Tuning a minibinder against the phosphatase YwlE

The starting design is a 70-residue helical minibinder that rests its second and third helices against YwlE, a low molecular weight protein-tyrosine-phosphatase from Eubacteriales.

Target sequence: MMQKDNRTIAFVCTGNTCRSPMAEAIFNDMAEKNGVCVRAESFGIATSTGLPVSENSVIACKEIGIDLSGKASTAVADAGIEKYEKFYCMSQSHAKMLIQFFLVQPEKIAVLGISDPYGGDIEVYRHCRDEIVNSVKEILKAYEN

Starting binder: GLREFYREVKESARELFNSPKVKNRDDFRKLFVPLVKRFYKMVKEEGLGISHEQMEDVFLDIYEEFAPLL

In silico complex, binder last:
């Protein structure tokens, strides 16, 4: 009999091809390793579903043992946003758009402030990945009790 | 650039605001979302040199100009 644990959080950026897929995968990896029964998904505010994740995101995550090579974007319309208990936005603009255009309650939103690596080289993506790792560690502290 | 983008978004938002399909703020919000998506696609495909943050600021500013009028 399947457990009815629907504790799901979302990581949010514009395209869901650079930042939020890394955050999703890093969170799920660390949550599993720490026995945290919360699952992350990710979506983009202004994207199409099915776009490939950036090659540099795939490379950056592979360096820490996380495989994104088959990951594809999810558009906000396809995410089913009612299910998420918390939204972790890469920027304040993402948070404002969720509130204004998708009527997400502000108390469900946190802003991580992760720099946009789009257009950058692998070193920019590595920095972004490291920022995400640190943010995920802080998020997981909230779930350890 | 950014000035022309602002004008185009505002013109599109004004057309939407005046549409008979928009009778209240909720109608405007729902119909503004596809407008946003079209502009993201346009900027990406045409390589207009406008950042996502710049576009987002424009969308929010223009939305806040019209929505309270409903």
């Amino acid at each position: 009999m399947m457990q009815k644990d629907n504790r799901t959080i979302a990581f949010v950026c514009t395209g869901n091809t650079c930042r939020s897929p890394m955050a999703e995968a890093i969170f799920n990896d660390m949550a599993e390793k720490n026995g945290v029964c919360v699952r992350a998904e990710s979506f983009g505010i202004a994207t199409s579903t099915g776009l490939p994740v950036s090659e540099n995101s795939v490379i950056a995550c592979k360096e820490i043992g996380i495989d994104l090579s088959g990951k594809a974007s999810t558009a906000v319309a396809d995410a089913g946003i009612e299910k998420y208990e918390k939204f972790y936005c890469m920027s304040q603009s993402h948070a404002k758009m969720l509130i204004q255009f998708f009527l997400v309650q502000p108390e469900k939103i946190a802003v991580l402030g992760i720099s946009d690596p789009y257009g950058g080289d692998i070193e920019v993506y590595r920095h972004c990945r490291d920022e995400i790792v640190n943010s995920v560690k802080e998020i997981l502290k909230a779930y350890e009790n | 650039g950014l000035r022309e983008f602002y004008r185009e978004v505002k013109e599109s938002a004004r057309e939407l605001f005046n549409s008979p399909k928009v009778k209240n703020r909720d109608d405007f919000r729902k119909l503004f979302v596809p407008l946003v998506k079209r502009f993201y696609k346009m900027v990406k495909e045409e390589g207009l040199g406008i950042s996502h943050e710049q576009m987002e600021d424009v969308f929010l500013d223009i939305y806040e100009e019209f929505a309270p009028l409903l």

From helix 2, binder R29, F32 and V33 cover a hydrophobic patch formed by target F101, F102 and L103, while binder Y40 meets target loop residues T14 and A46. From helix 3, binder H52 and E56 reach target T14, and binder L60, Y63 and E64 line the target helix carrying M97 and Q100.

Every structure and effect described here is computed, with nothing measured in the lab. Each variant is built on, and compared with, the best design so far, called the incumbent.

What does S12A do in helix 1? Prediction: the modelled interaction is essentially unchanged. Neither serine nor alanine keeps a lasting contact with the target, and the starting design stays.

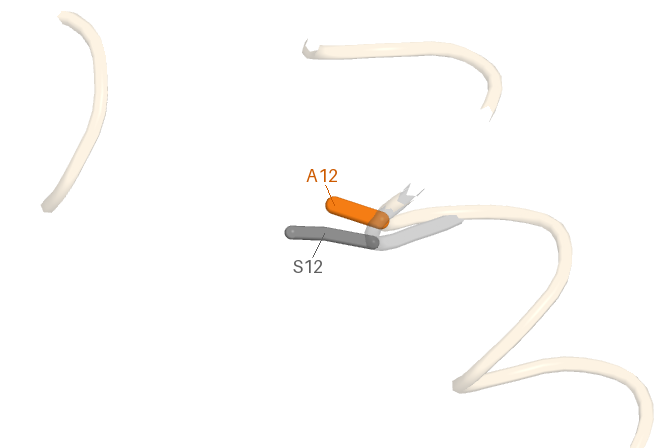
S12A, with the old side chain gray and the new one orange; target residues, blue in other close-ups, are too distant to appear. These views use one predicted model apiece and draw its polar contacts as dashes; the text follows the consensus of the predictions, so the two can differ.

How about H52N in helix 3? Prediction: the modelled interface improves greatly. Asparagine keeps histidine's contact with target T14 and adds a hydrogen bond to target D116. Its compact amide probably suits these polar loop residues better than the ring does. This variant becomes the incumbent.

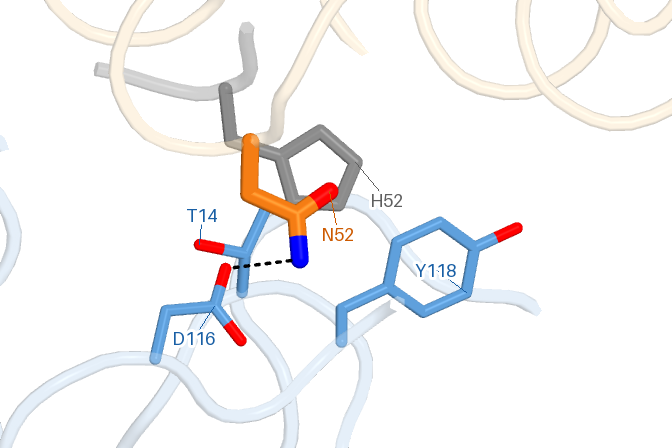
H52N beside target T14, D116 and Y118.

What follows from F59R/E64D, further along helix 3? Prediction: the pair is expected to hurt badly. Beforehand, binder F59 grazes target F101 and binder E64 hydrogen-bonds to target Q100; afterwards, the binder cannot be placed reliably. A charge beside the hydrophobic patch may be costly, though the two mutations are not separated here.

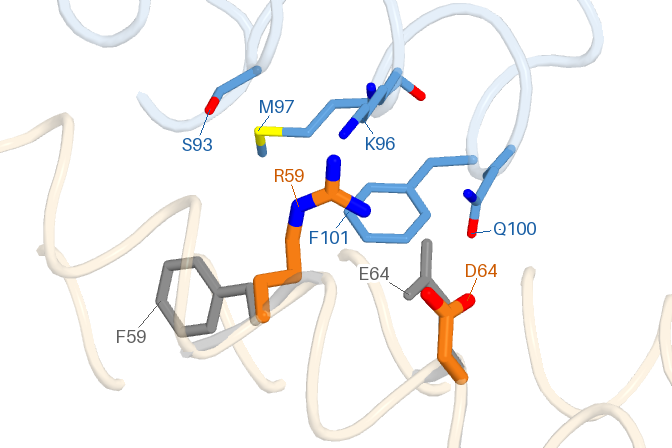
F59R/E64D laid onto the earlier design's pose, with target M97, Q100 and F101.

And F59Y alone? Prediction: the modelled interaction gets weaker. Tyrosine still brushes target F101 and now also M97, nonpolar neighbours that probably offer its hydroxyl little.

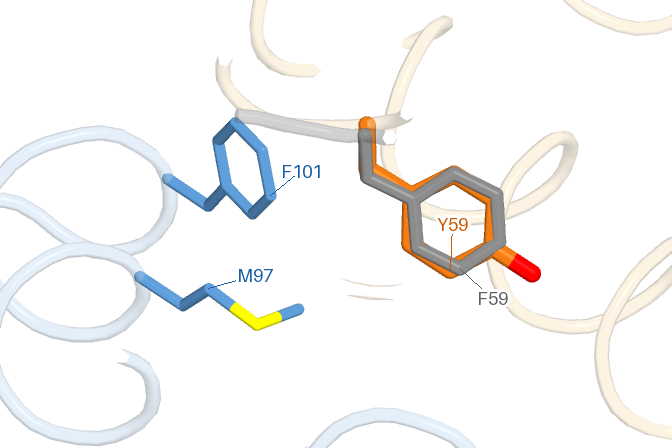
F59Y near target M97 and F101.

What happens with N52D? Prediction: it is expected to help, and it joins the incumbent. The hydrogen bond to target D116 goes, leaving only faint contacts with target T14, G15 and D116, while binder Y40 gains contact with G15. These contacts do not readily explain the gain, especially with two acids now close together.

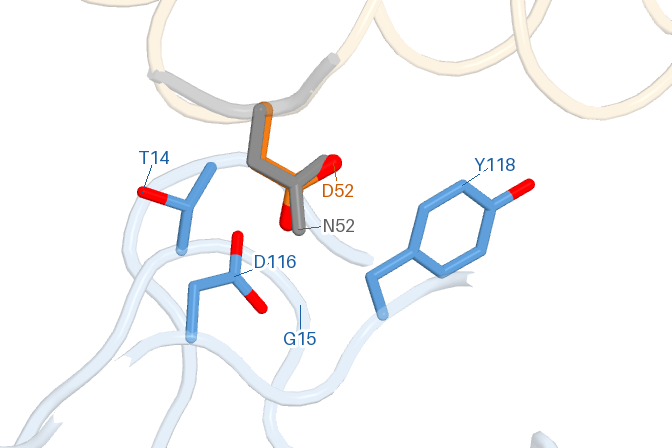
N52D among target T14, G15, D116 and Y118.

How does F32L/D57F, spanning helices 2 and 3, fare? Prediction: the modelled interface deteriorates sharply, and no dependable arrangement emerges. In the incumbent, binder F32 leans on target F101 and binder D57 skims target S93. Losing an aromatic partner or adding bulk near the serine could each be responsible.

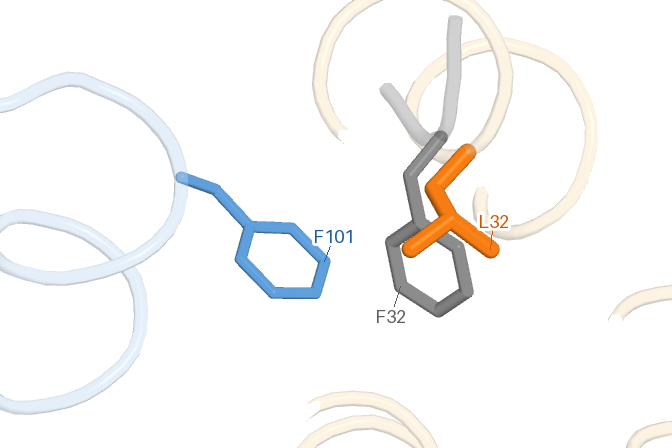
F32L with target F101.

What about V33W/Y63L, on the same two helices? Prediction: the modelled interaction gets much weaker. Valine touches target F102, whereas tryptophan also reaches I45, M97 and F101; leucine keeps tyrosine's contacts with target Q100 and F101. However, binder E56 trades its hydrogen bond with target H94 for one with S93, and binder E64 loses its bond to target Q100. Either mutation may be unsettling helix 3.

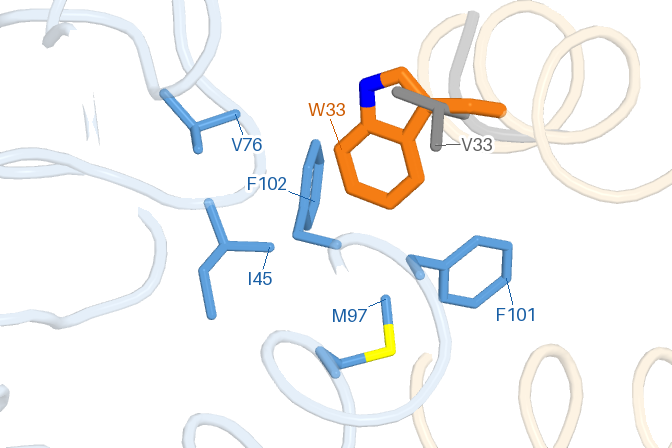
V33W with target I45, M97, F101 and F102.

What does L60W do in helix 3? Prediction: it is expected to hurt severely. Leucine nestles among target S93, K96 and M97, but with tryptophan the binder's placement becomes uncertain. The double ring is probably too large for this spot.

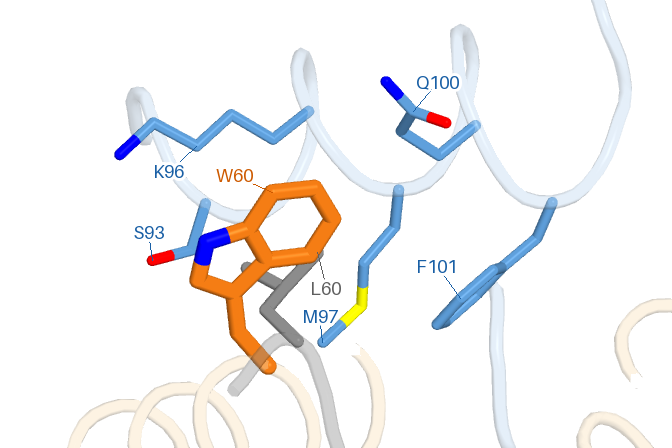
L60W with target S93, K96 and M97.

Where does F32V/K37W, in helix 2, lead? Prediction: the modelled interface deteriorates greatly. Valine retains the contact with target F101, while position 37 moves from target A46 to T47, S48 and A75. Binder Y40, E56 and L60 each lose a contact, suggesting a wider disturbance that cannot be pinned on either mutation.

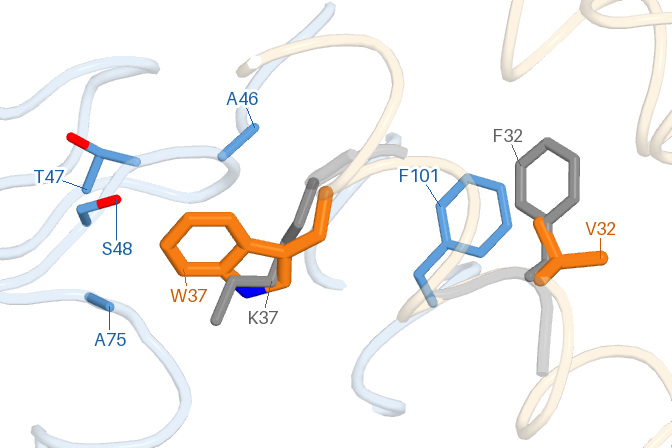
F32V/K37W with target A46, T47, S48, A75 and F101.

What comes of R29I, early in helix 2? Prediction: the modelled interaction becomes far weaker. Arginine hydrogen-bonds to the backbone of target F101 and lies against F101 and L103. Isoleucine keeps only the nonpolar F101 contact, and binder V33 leaves target F102. Arginine's long chain and hydrogen-bonding tip seem to anchor this end.

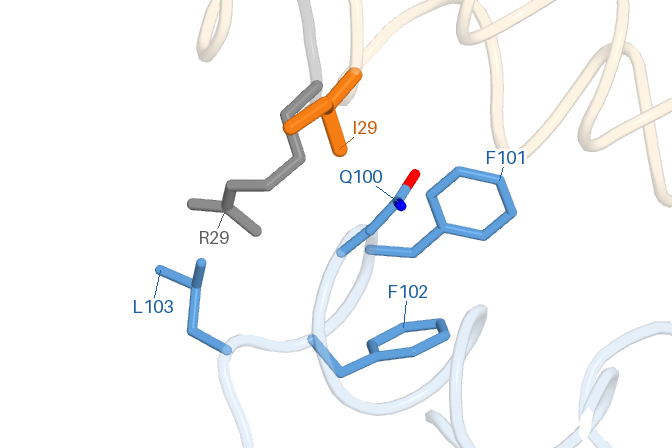
R29I with target Q100, F101, F102 and L103.

What is the effect of M55F/E56N in helix 3? Prediction: the modelled interface improves, and both mutations are carried forward. Phenylalanine reaches target A46, where methionine has no stable contact. Asparagine keeps glutamate's hydrogen bond to target T14 and bonds to S93 in place of H94. Binder V36 also gains target A46 and F101, and binder K37 gains target S48. The fit looks snugger, but neither mutation can take sole credit.

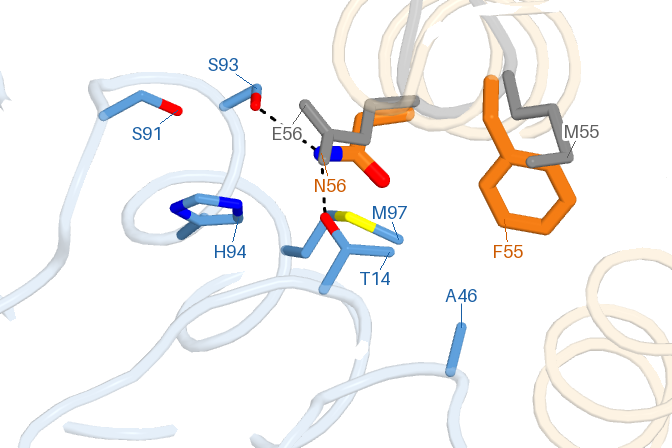
M55F/E56N with target T14, A46, S93 and H94.

How does L60E play out? Prediction: it is expected to hurt a great deal. Glutamate still meets target K96 and M97 but leaves S93, and binder V36 and F59 come away from target F101. Despite the nearby lysine, this site appears to prefer a nonpolar side chain.

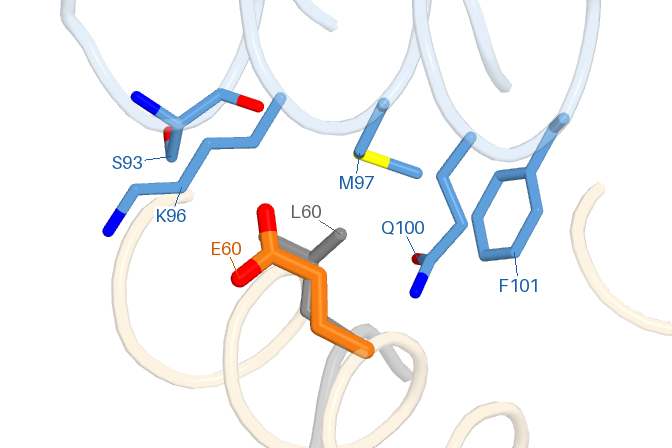
L60E against target S93, K96 and M97.

What about K37L/D52S, in helices 2 and 3? Prediction: the modelled interaction gets weaker. Position 37 shifts from target S48 to A46, and serine hydrogen-bonds to target T14 while removing the acid beside D116. That sounds favorable, but binder V33 and V36 both lose target F101, which may outweigh it.

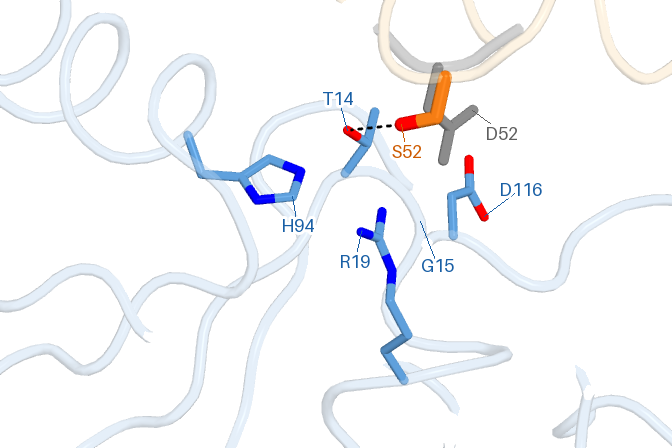
D52S with target T14, G15, R19 and D116.

What does N56S/L60Q bring? Prediction: the modelled interface deteriorates steeply. Serine lacks asparagine's hydrogen bonds to target T14 and S93, and glutamine retains only target K96 among leucine's partners. Both positions let go of target M97, and a new salt bridge from binder D52 to target R19 apparently cannot compensate.

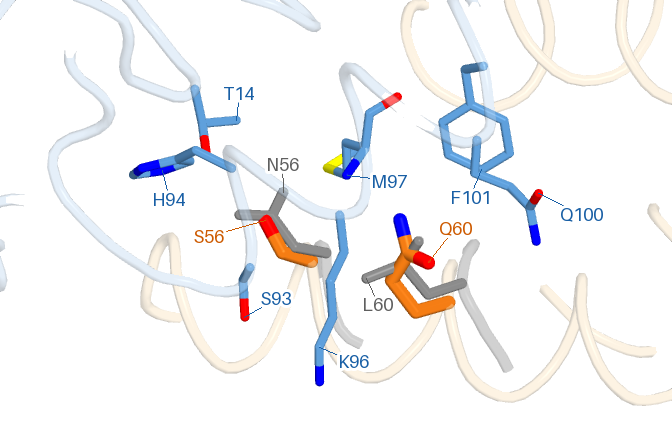
N56S/L60Q with target T14, S93, K96 and M97.

How does R29I behave on the present incumbent? Prediction: it is again expected to hurt. Isoleucine only skims target Q100 and F101, without the backbone hydrogen bond or the L103 contact, which supports an anchoring role for arginine.

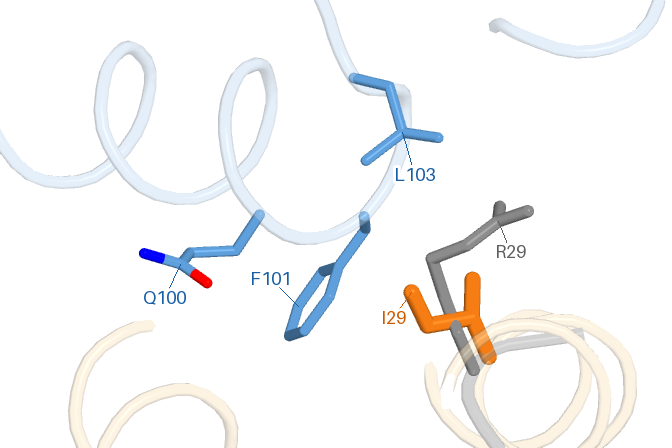
R29I beside target Q100, F101 and L103.

And E64D by itself? Prediction: the modelled interface holds about steady, and the incumbent stays. Either acid makes only glancing contact with target Q100. This points to F59R as the likelier problem in F59R/E64D, although the surrounding design has since changed.

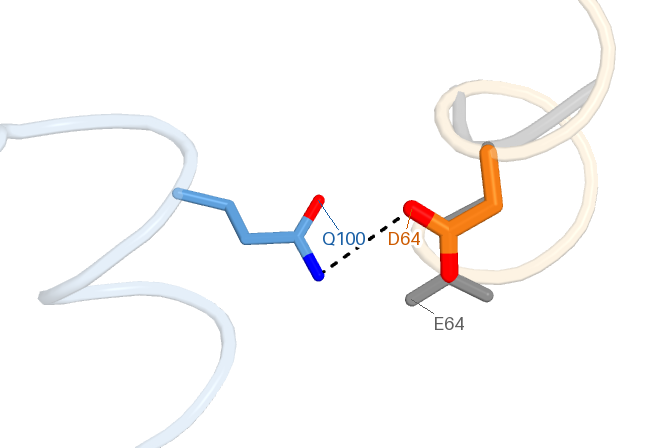
E64D near target Q100.

What does E53D change in helix 3? Prediction: the modelled interaction weakens. Aspartate keeps the hydrogen bonds to target S91 and S93 and adds a salt bridge with R19, but sits near the target's negative D116. That repulsion, or binder V36 and F55 parting from target A46, may account for the loss.

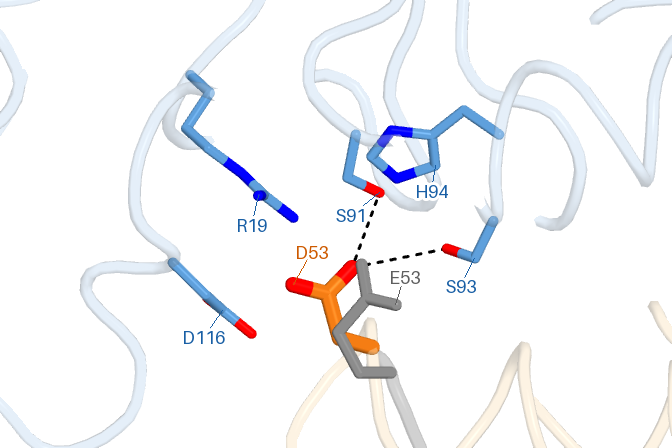
E53D with target R19, S91, S93 and D116.

What happens with R29K? Prediction: it is expected to hurt heavily. Lysine still touches target F101, but its backbone hydrogen bond goes to Q100 and the L103 contact disappears. Positive charge alone seems insufficient; arginine's reach and flat guanidinium group probably matter.

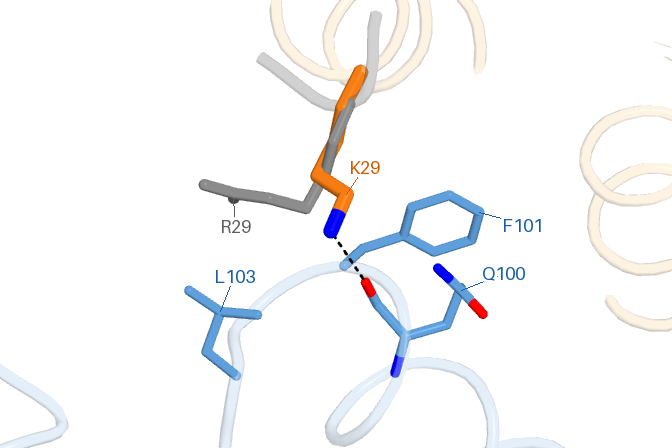
R29K with target Q100, F101 and L103.

How does N56A fare? Prediction: the modelled interaction gets much weaker. Alanine loses the hydrogen bonds to target T14 and S93 and hardly reaches S93 or M97. Binder D57 replaces binder E53 as a partner for target S93, apparently a poor substitute for asparagine's bridge between loop and helix.

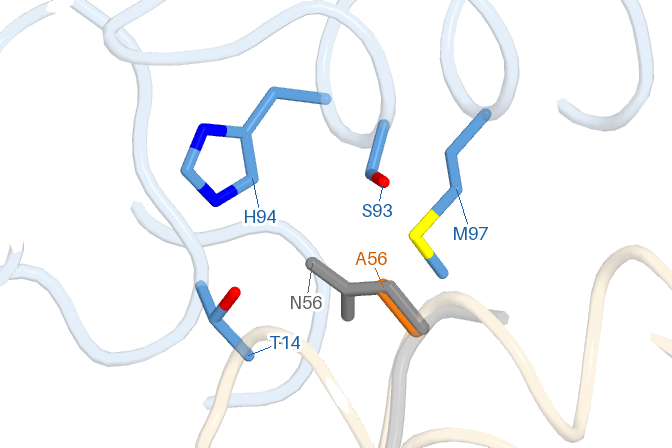
N56A with target T14, S93, H94 and M97.

The best design overall is H52D/M55F/E56N relative to the start. Its modelled interaction is far stronger, and its interface is predicted with confidence.

Final binder: GLREFYREVKESARELFNSPKVKNRDDFRKLFVPLVKRFYKMVKEEGLGISDEQFNDVFLDIYEEFAPLL

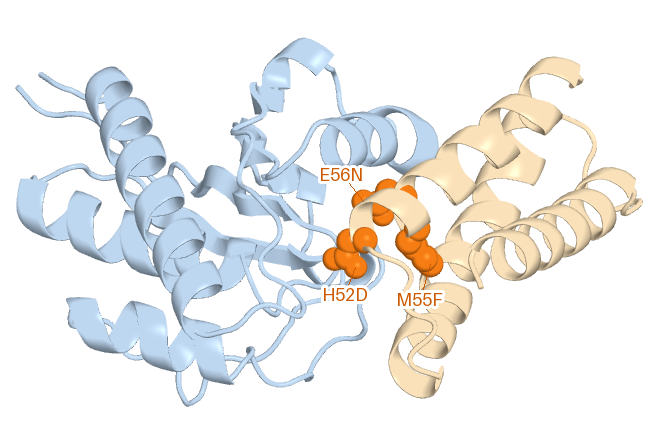
The final complex, with the target pale blue, the binder pale orange and side chains that differ from the start as orange spheres.

Around the target's F101 patch, the predictions favor arginine at binder position 29, bonded to the target backbone, and a hydrophobic cover of binder F32, V33, V36, F59 and Y63. Of that cover, only F59 is tested alone. Against target K96 and M97, they favor a medium-sized nonpolar side chain, leucine, at position 60.

Near target T14, S91 and S93, the predictions favor polar binder residues: a compact aspartate at 52, glutamate at 53 and a hydrogen-bonding asparagine at 56, with aromatic Y40 and F55 resting on target A46. They argue against replacing R29, putting bulk or charge at 60, adding polarity at 59, shortening E53 or stripping the hydrogen bonds from 56. An extra salt bridge or hydrogen bond is not expected to help if existing packing is lost along the way.